Engineer: The target is ribonuclease Z from Flavobacteriia: MIIEKTDIATVIRNEKLSILDFFSNFSKNYAKFKNENLILDFSKSKGVDKENILLFLPIVKQHKNNGRSIVIILNEIEADNFPDEIIVVPTLVEGIDIIEMENIERDLGF

The starting binder is an antibody Fv: VH: QVQLQQSGPDVVRPGVSVKISCKGSGYTFTKHKMHWVKQSHAKSLEWIGVISPKNGKTKYNQKFKGKAAITVDKSSSTAYLELARLTSEDSAIYYCASFIVSKFKTYWGQGTSVTVSS VL: DIVLTQSPATLSVTPGDSVSLSCRASQTIRVSLHWYQQKSHESPRLLIKYATRRESGIPSRFSGSGSGTDFTLSINSVETEDFGMYFCQQPKGLEWTFGAGTKLELK

Where do they meet?

Analyst: On the target's C-terminal stretch, where acidic D84, E94, D97, E100 and E105 mix with hydrophobic I87, I98, M101, L108 and F110. Numbering is sequential along each chain. Every structure and binding outcome here is a prediction, and nothing is measured.

Engineer: What happens with heavy V101I plus light L94R?

Analyst: Heavy V101 in CDR-H3 rests on target I87, and light L94 in CDR-L3 on target E105, L108 and F110. The mutant ranks lower than the start. Isoleucine finds no steady partner, arginine misses F110, and heavy S102 loses target D84. Either swap could be responsible.

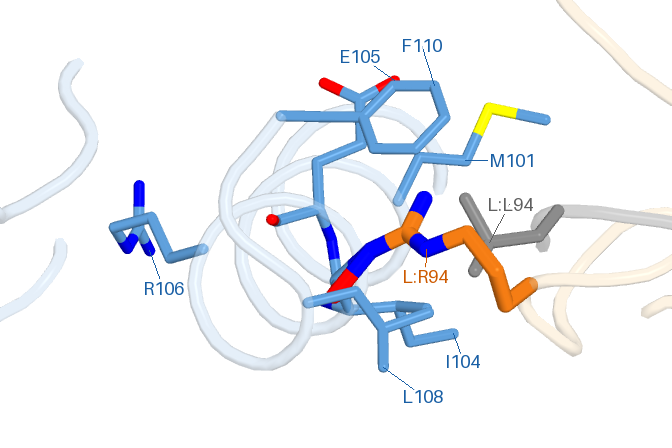
Light L94R near target E105, L108 and F110, with the old side chain gray, the new one orange and target residues blue. Only one of the repeated predictions is pictured each time, with dashes for its possible hydrogen bonds; the text goes by what most predictions agree on, which may be fewer bonds.

Engineer: And heavy F99L?

Analyst: This CDR-H3 phenylalanine lies against target I98 and M101. The swap is expected to enhance affinity and is carried forward. Leucine keeps only M101, so the contacts don't explain the gain.

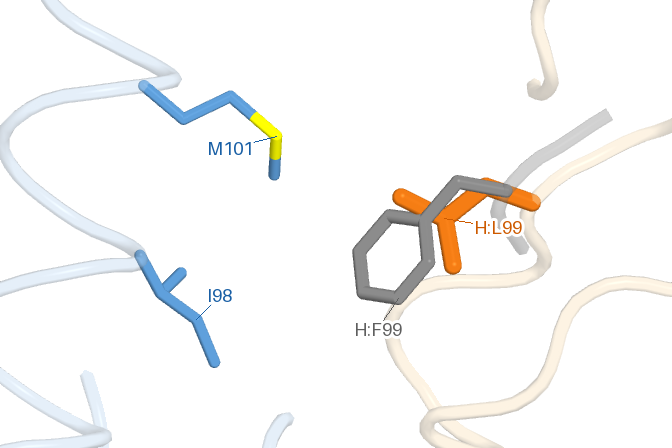
Heavy F99L beside target I98 and M101.

Engineer: What about heavy K31Y, in CDR-H1?

Analyst: The lysine forms a salt bridge with target E85. The mutant ranks about level with the best design so far and is not kept. Tyrosine lies against target D84 and E85 and hydrogen-bonds to the latter, apparently an even trade.

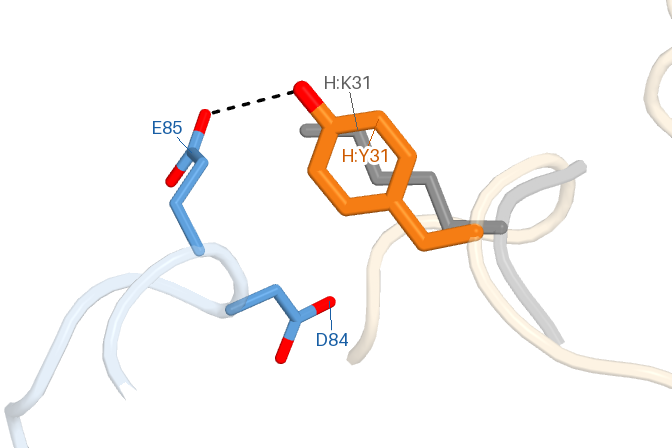
Heavy K31Y beside target D84 and E85.

Engineer: Heavy N55D together with light R30E?

Analyst: Heavy N55 in CDR-H2 hydrogen-bonds to the backbone of target G109, and light R30 in CDR-L1 pairs with target E100. The combination is predicted to impair binding. Both interactions vanish, although heavy K57 picks up the G109 backbone. Added negative charge probably suits this acidic surface poorly.

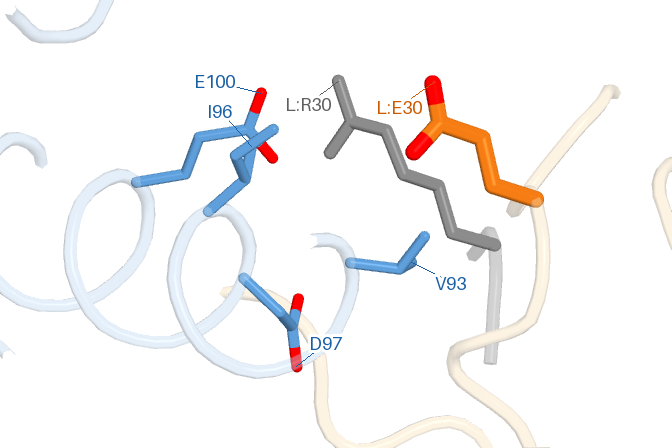
Light R30E near target D97 and E100.

Engineer: How do light S32N and K92M fare?

Analyst: Light S32 in CDR-L1 hydrogen-bonds to target D97, while light K92 in CDR-L3 has no stable contact at this stage. The modelled interface deteriorates. Asparagine keeps the bond and methionine gains no partner, but packing is lost elsewhere, including heavy K59 on target F110 and heavy F104 on target I98. That, or the lost positive charge, may be the cost.

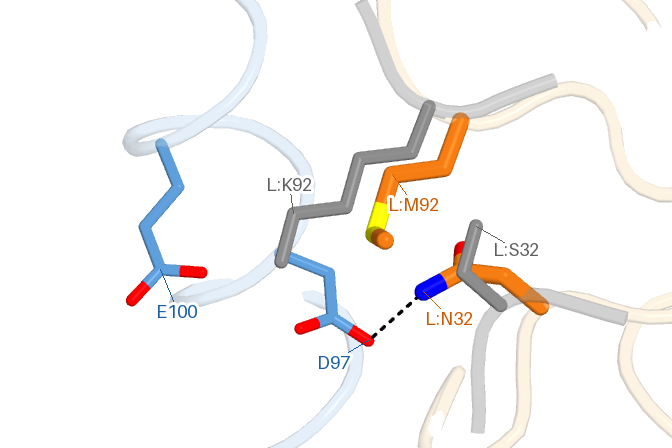
Light S32N and K92M near target D97 and E100.

Engineer: What does heavy V50D do?

Analyst: This CDR-H2 valine sits against target F110. The mutant ranks far lower. No reliable binding arrangement emerges, so there are no new contacts to read, but burying a charge against an aromatic ring is likely costly.

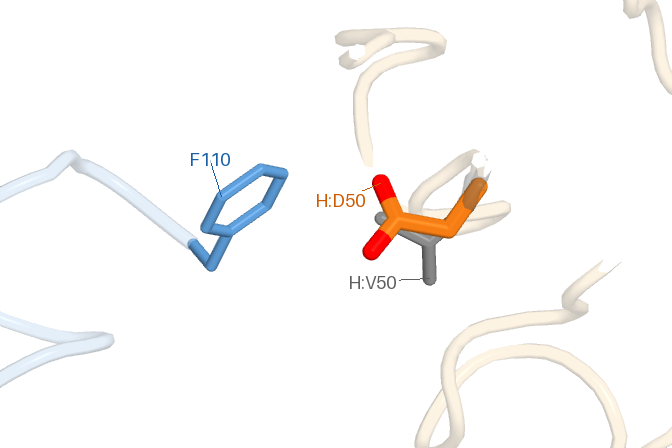
Heavy V50D with target F110.

Engineer: And light K92N with L94Y?

Analyst: Light K92 still lacks a steady partner, and light L94 touches target E105, L108 and F110. The pair is expected to reduce affinity. Asparagine makes no lasting contact, while tyrosine trades E105 for target I104. The larger ring or the missing charge could be to blame.

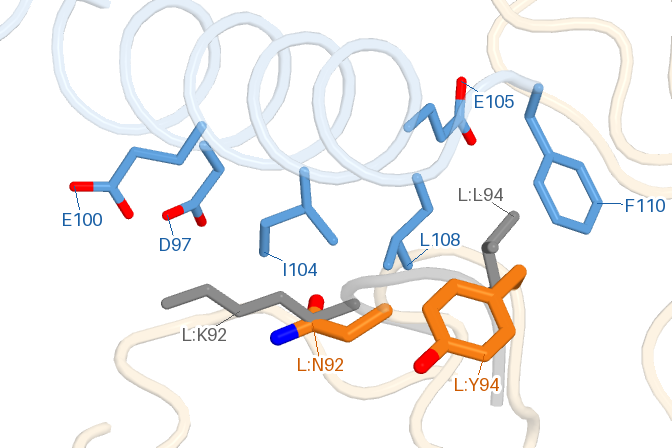
Light L94Y and K92N near target E100, I104, L108 and F110.

Engineer: What about heavy S52N?

Analyst: This CDR-H2 serine also touches target F110. The swap is predicted to be harmless, but is not adopted. Asparagine stays against the ring, which seems to suffice even though heavy N55 loses its bond to target G109 and light Y50 its packing on target D97.

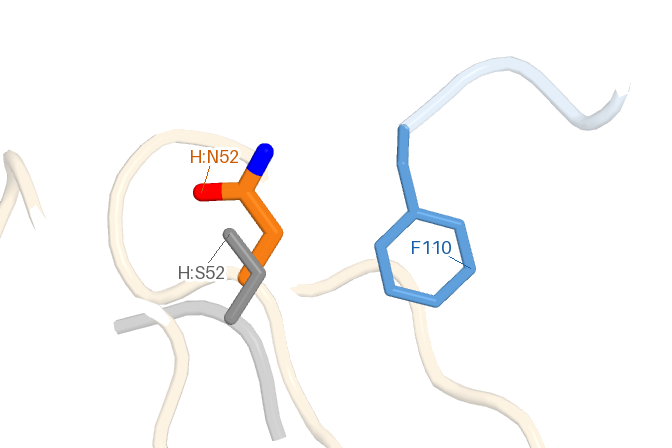
Heavy S52N beside target F110.

Engineer: And heavy S52P with T58D?

Analyst: Heavy S52 rests on target F110, which heavy T58 in the same loop only grazes. The modelled interface deteriorates sharply. Proline retains the contact and aspartate has no steady one, while heavy V50, K57 and K59 all lose F110. Proline's rigid backbone or the new charge may disrupt the pocket around that ring.

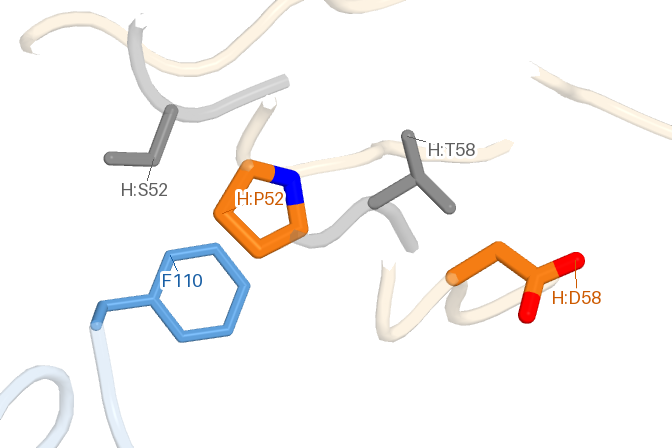
Heavy S52P and T58D around target F110.

Engineer: What comes of heavy V101K plus F104N?

Analyst: In CDR-H3, V101 now touches target I87, I98 and M101, and F104 covers target V89, E94 and I98. The mutant is predicted to improve binding and becomes the best design so far. Lysine keeps I87 and forms salt bridges with target E102 and E105, while asparagine only brushes its neighbours. The bridges plausibly drive the gain, though neither swap is seen alone.

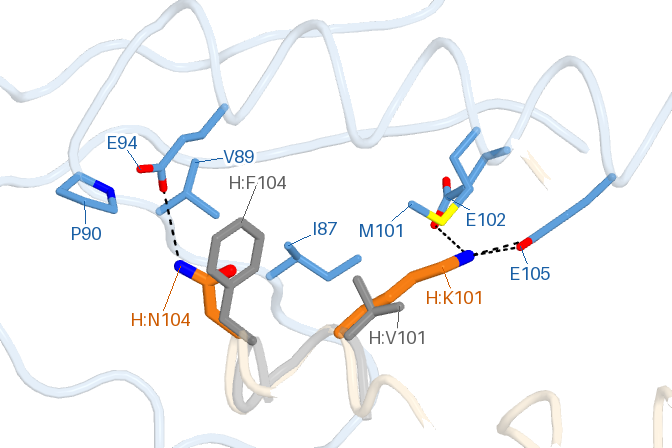
Heavy V101K and F104N near target I87, V89, E94, E102 and E105.

Engineer: How about light I29L?

Analyst: This CDR-L1 isoleucine has no steady target contact. Predicted binding is essentially unchanged, and the swap is set aside. Leucine has no partner either, and salt bridges from heavy K103 to target D80 and light K92 to target E100 appear without evident benefit.

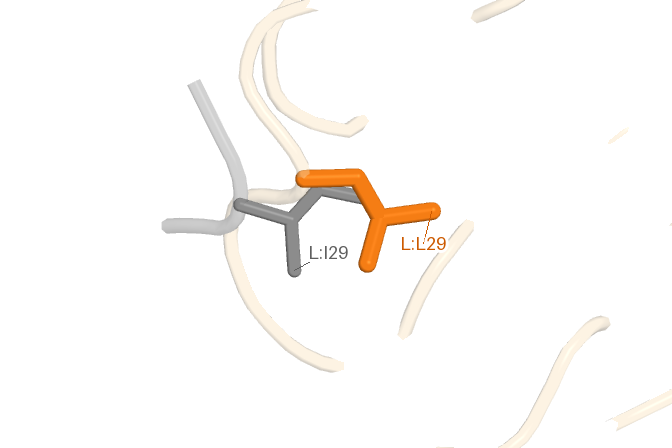
Light I29L, with no target residue close enough to draw.

Engineer: And heavy S52A?

Analyst: The serine lies against target F110. The mutant ranks about the same, so serine stays. Alanine preserves the contact, suggesting, as asparagine does, that the hydroxyl is dispensable.

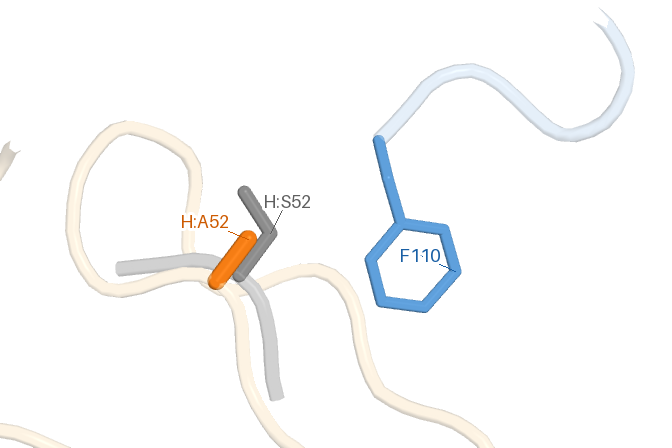
Heavy S52A beside target F110.

Engineer: What does heavy K101H do?

Analyst: The lysine touches target I87 and bridges to E102 and E105. This swap is predicted to be harmful. Histidine contacts only target M101, probably because it is too short and too weakly charged to hold the glutamates.

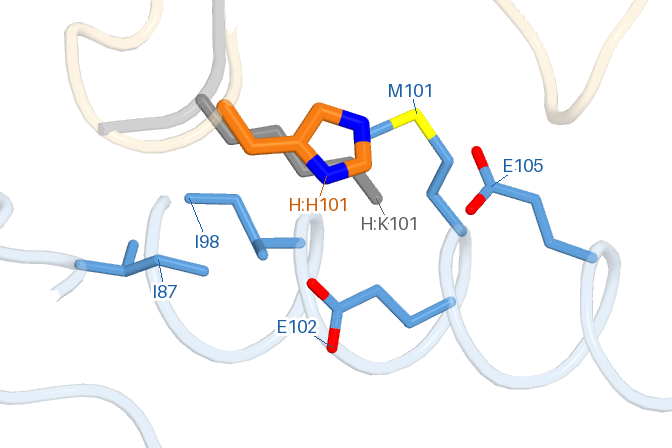
Heavy K101H near target I87, M101, E102 and E105.

Engineer: Light V31I along with L94D?

Analyst: Light V31 in CDR-L1 meets target V93, and light L94 meets target E105 and F110. The pair is expected to reduce affinity greatly. Isoleucine keeps V93, but aspartate loses its position's partners and only skims target I104 and L108. An acid between hydrophobic residues and a glutamate is the likelier cause, though it isn't isolated.

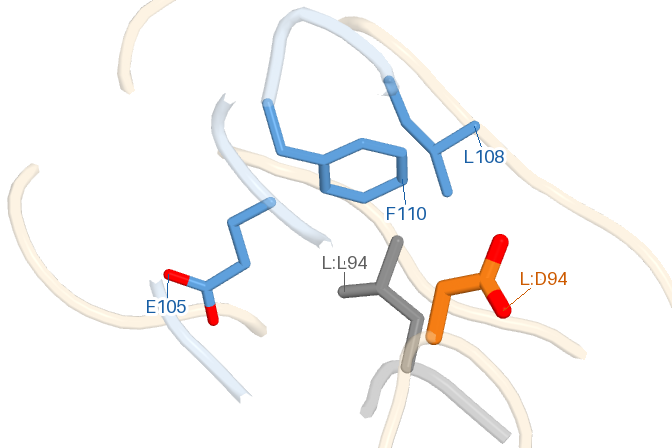
Light L94D near target E105, L108 and F110.

Engineer: What about heavy L99F with light I29L?

Analyst: Heavy L99 touches target M101, and light I29 has no stable partner. The modelled interface improves, and both swaps enter the best design so far. Phenylalanine reaches target I98 as well as M101, and light L94 regains target L108, while light L29 stays off the target. Since light I29L alone is neutral, the ring probably matters. Leucine ranks higher earlier, so the preference seems to depend on context: perhaps I98 needs covering once heavy V101 and F104 are gone.

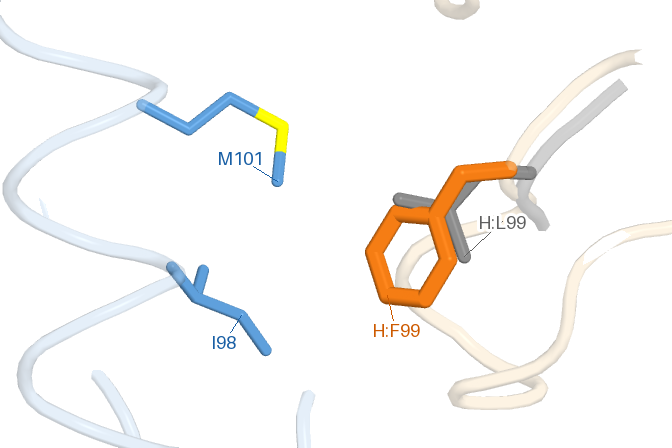
Heavy L99F beside target I98 and M101.

Engineer: And heavy K101R with light V31Q?

Analyst: Heavy K101 engages target I87, E102 and E105, and light V31 rests on target V93. The mutant ranks lower. Arginine preserves the salt bridges and glutamine keeps V93. Light L94 loses target L108, but polar contacts form elsewhere, so the contacts give no clear explanation.

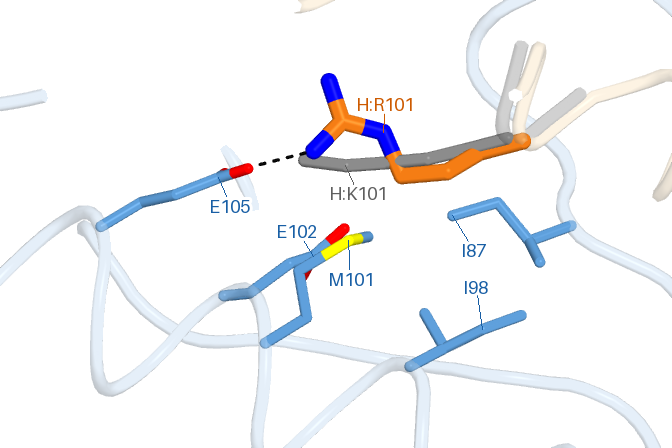
Heavy K101R near target I87, M101, E102 and E105.

Engineer: How does heavy M34I fare?

Analyst: This CDR-H1 methionine makes no lasting target contact. Expected affinity is about unchanged, and the swap is not kept. Isoleucine makes none either, which probably explains the tolerance.

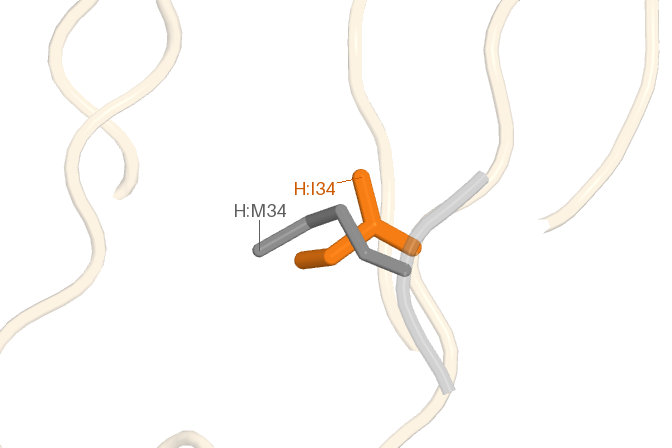
Heavy M34I, with no target residue close enough to draw.

Engineer: Which design is best overall?

Analyst: The one carrying heavy V101K, heavy F104N and light I29L, with heavy F99 restored: VH: QVQLQQSGPDVVRPGVSVKISCKGSGYTFTKHKMHWVKQSHAKSLEWIGVISPKNGKTKYNQKFKGKAAITVDKSSSTAYLELARLTSEDSAIYYCASFIKSKNKTYWGQGTSVTVSS VL: DIVLTQSPATLSVTPGDSVSLSCRASQTLRVSLHWYQQKSHESPRLLIKYATRRESGIPSRFSGSGSGTDFTLSINSVETEDFGMYFCQQPKGLEWTFGAGTKLELK

It ranks far higher than the start, and its interface is predicted with confidence.

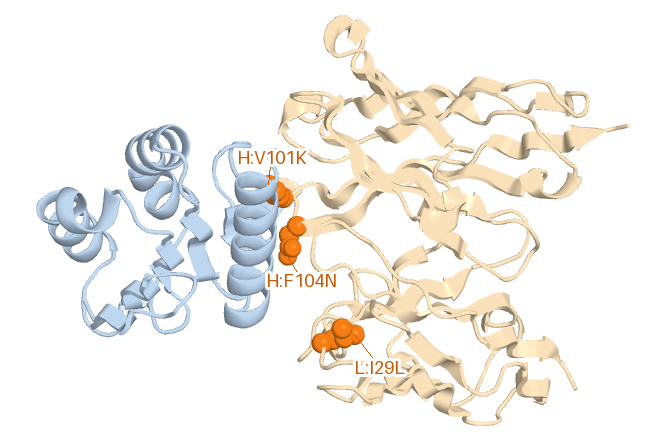
The final complex, with the target pale blue, the binder pale orange and side chains that differ from the start as orange spheres.

Engineer: So what does this target want from a binder?

Analyst: The predictions favor positive charges facing its acids and nonpolar side chains on its hydrophobic patches. Heavy K101 reaches target E102 and E105, heavy K33 also pairs with E105, light R30 and K92 meet target E100, and light R53 meets target E94. Light Y50 hydrogen-bonds to target D97. Alongside heavy K101, heavy 104 can be a small polar asparagine bonding to target E94, and in that setting phenylalanine appears preferred at heavy 99, over target I98 and M101.

Target F110 seems best held by hydrophobic heavy V50 and light L94, with serine, alanine or asparagine at heavy 52. The predictions disfavor histidine at heavy 101 and, strongly, aspartate at heavy 50. On the less certain evidence of paired swaps, they also argue against other new acids at the interface, proline at heavy 52, and replacing light K92 or L94.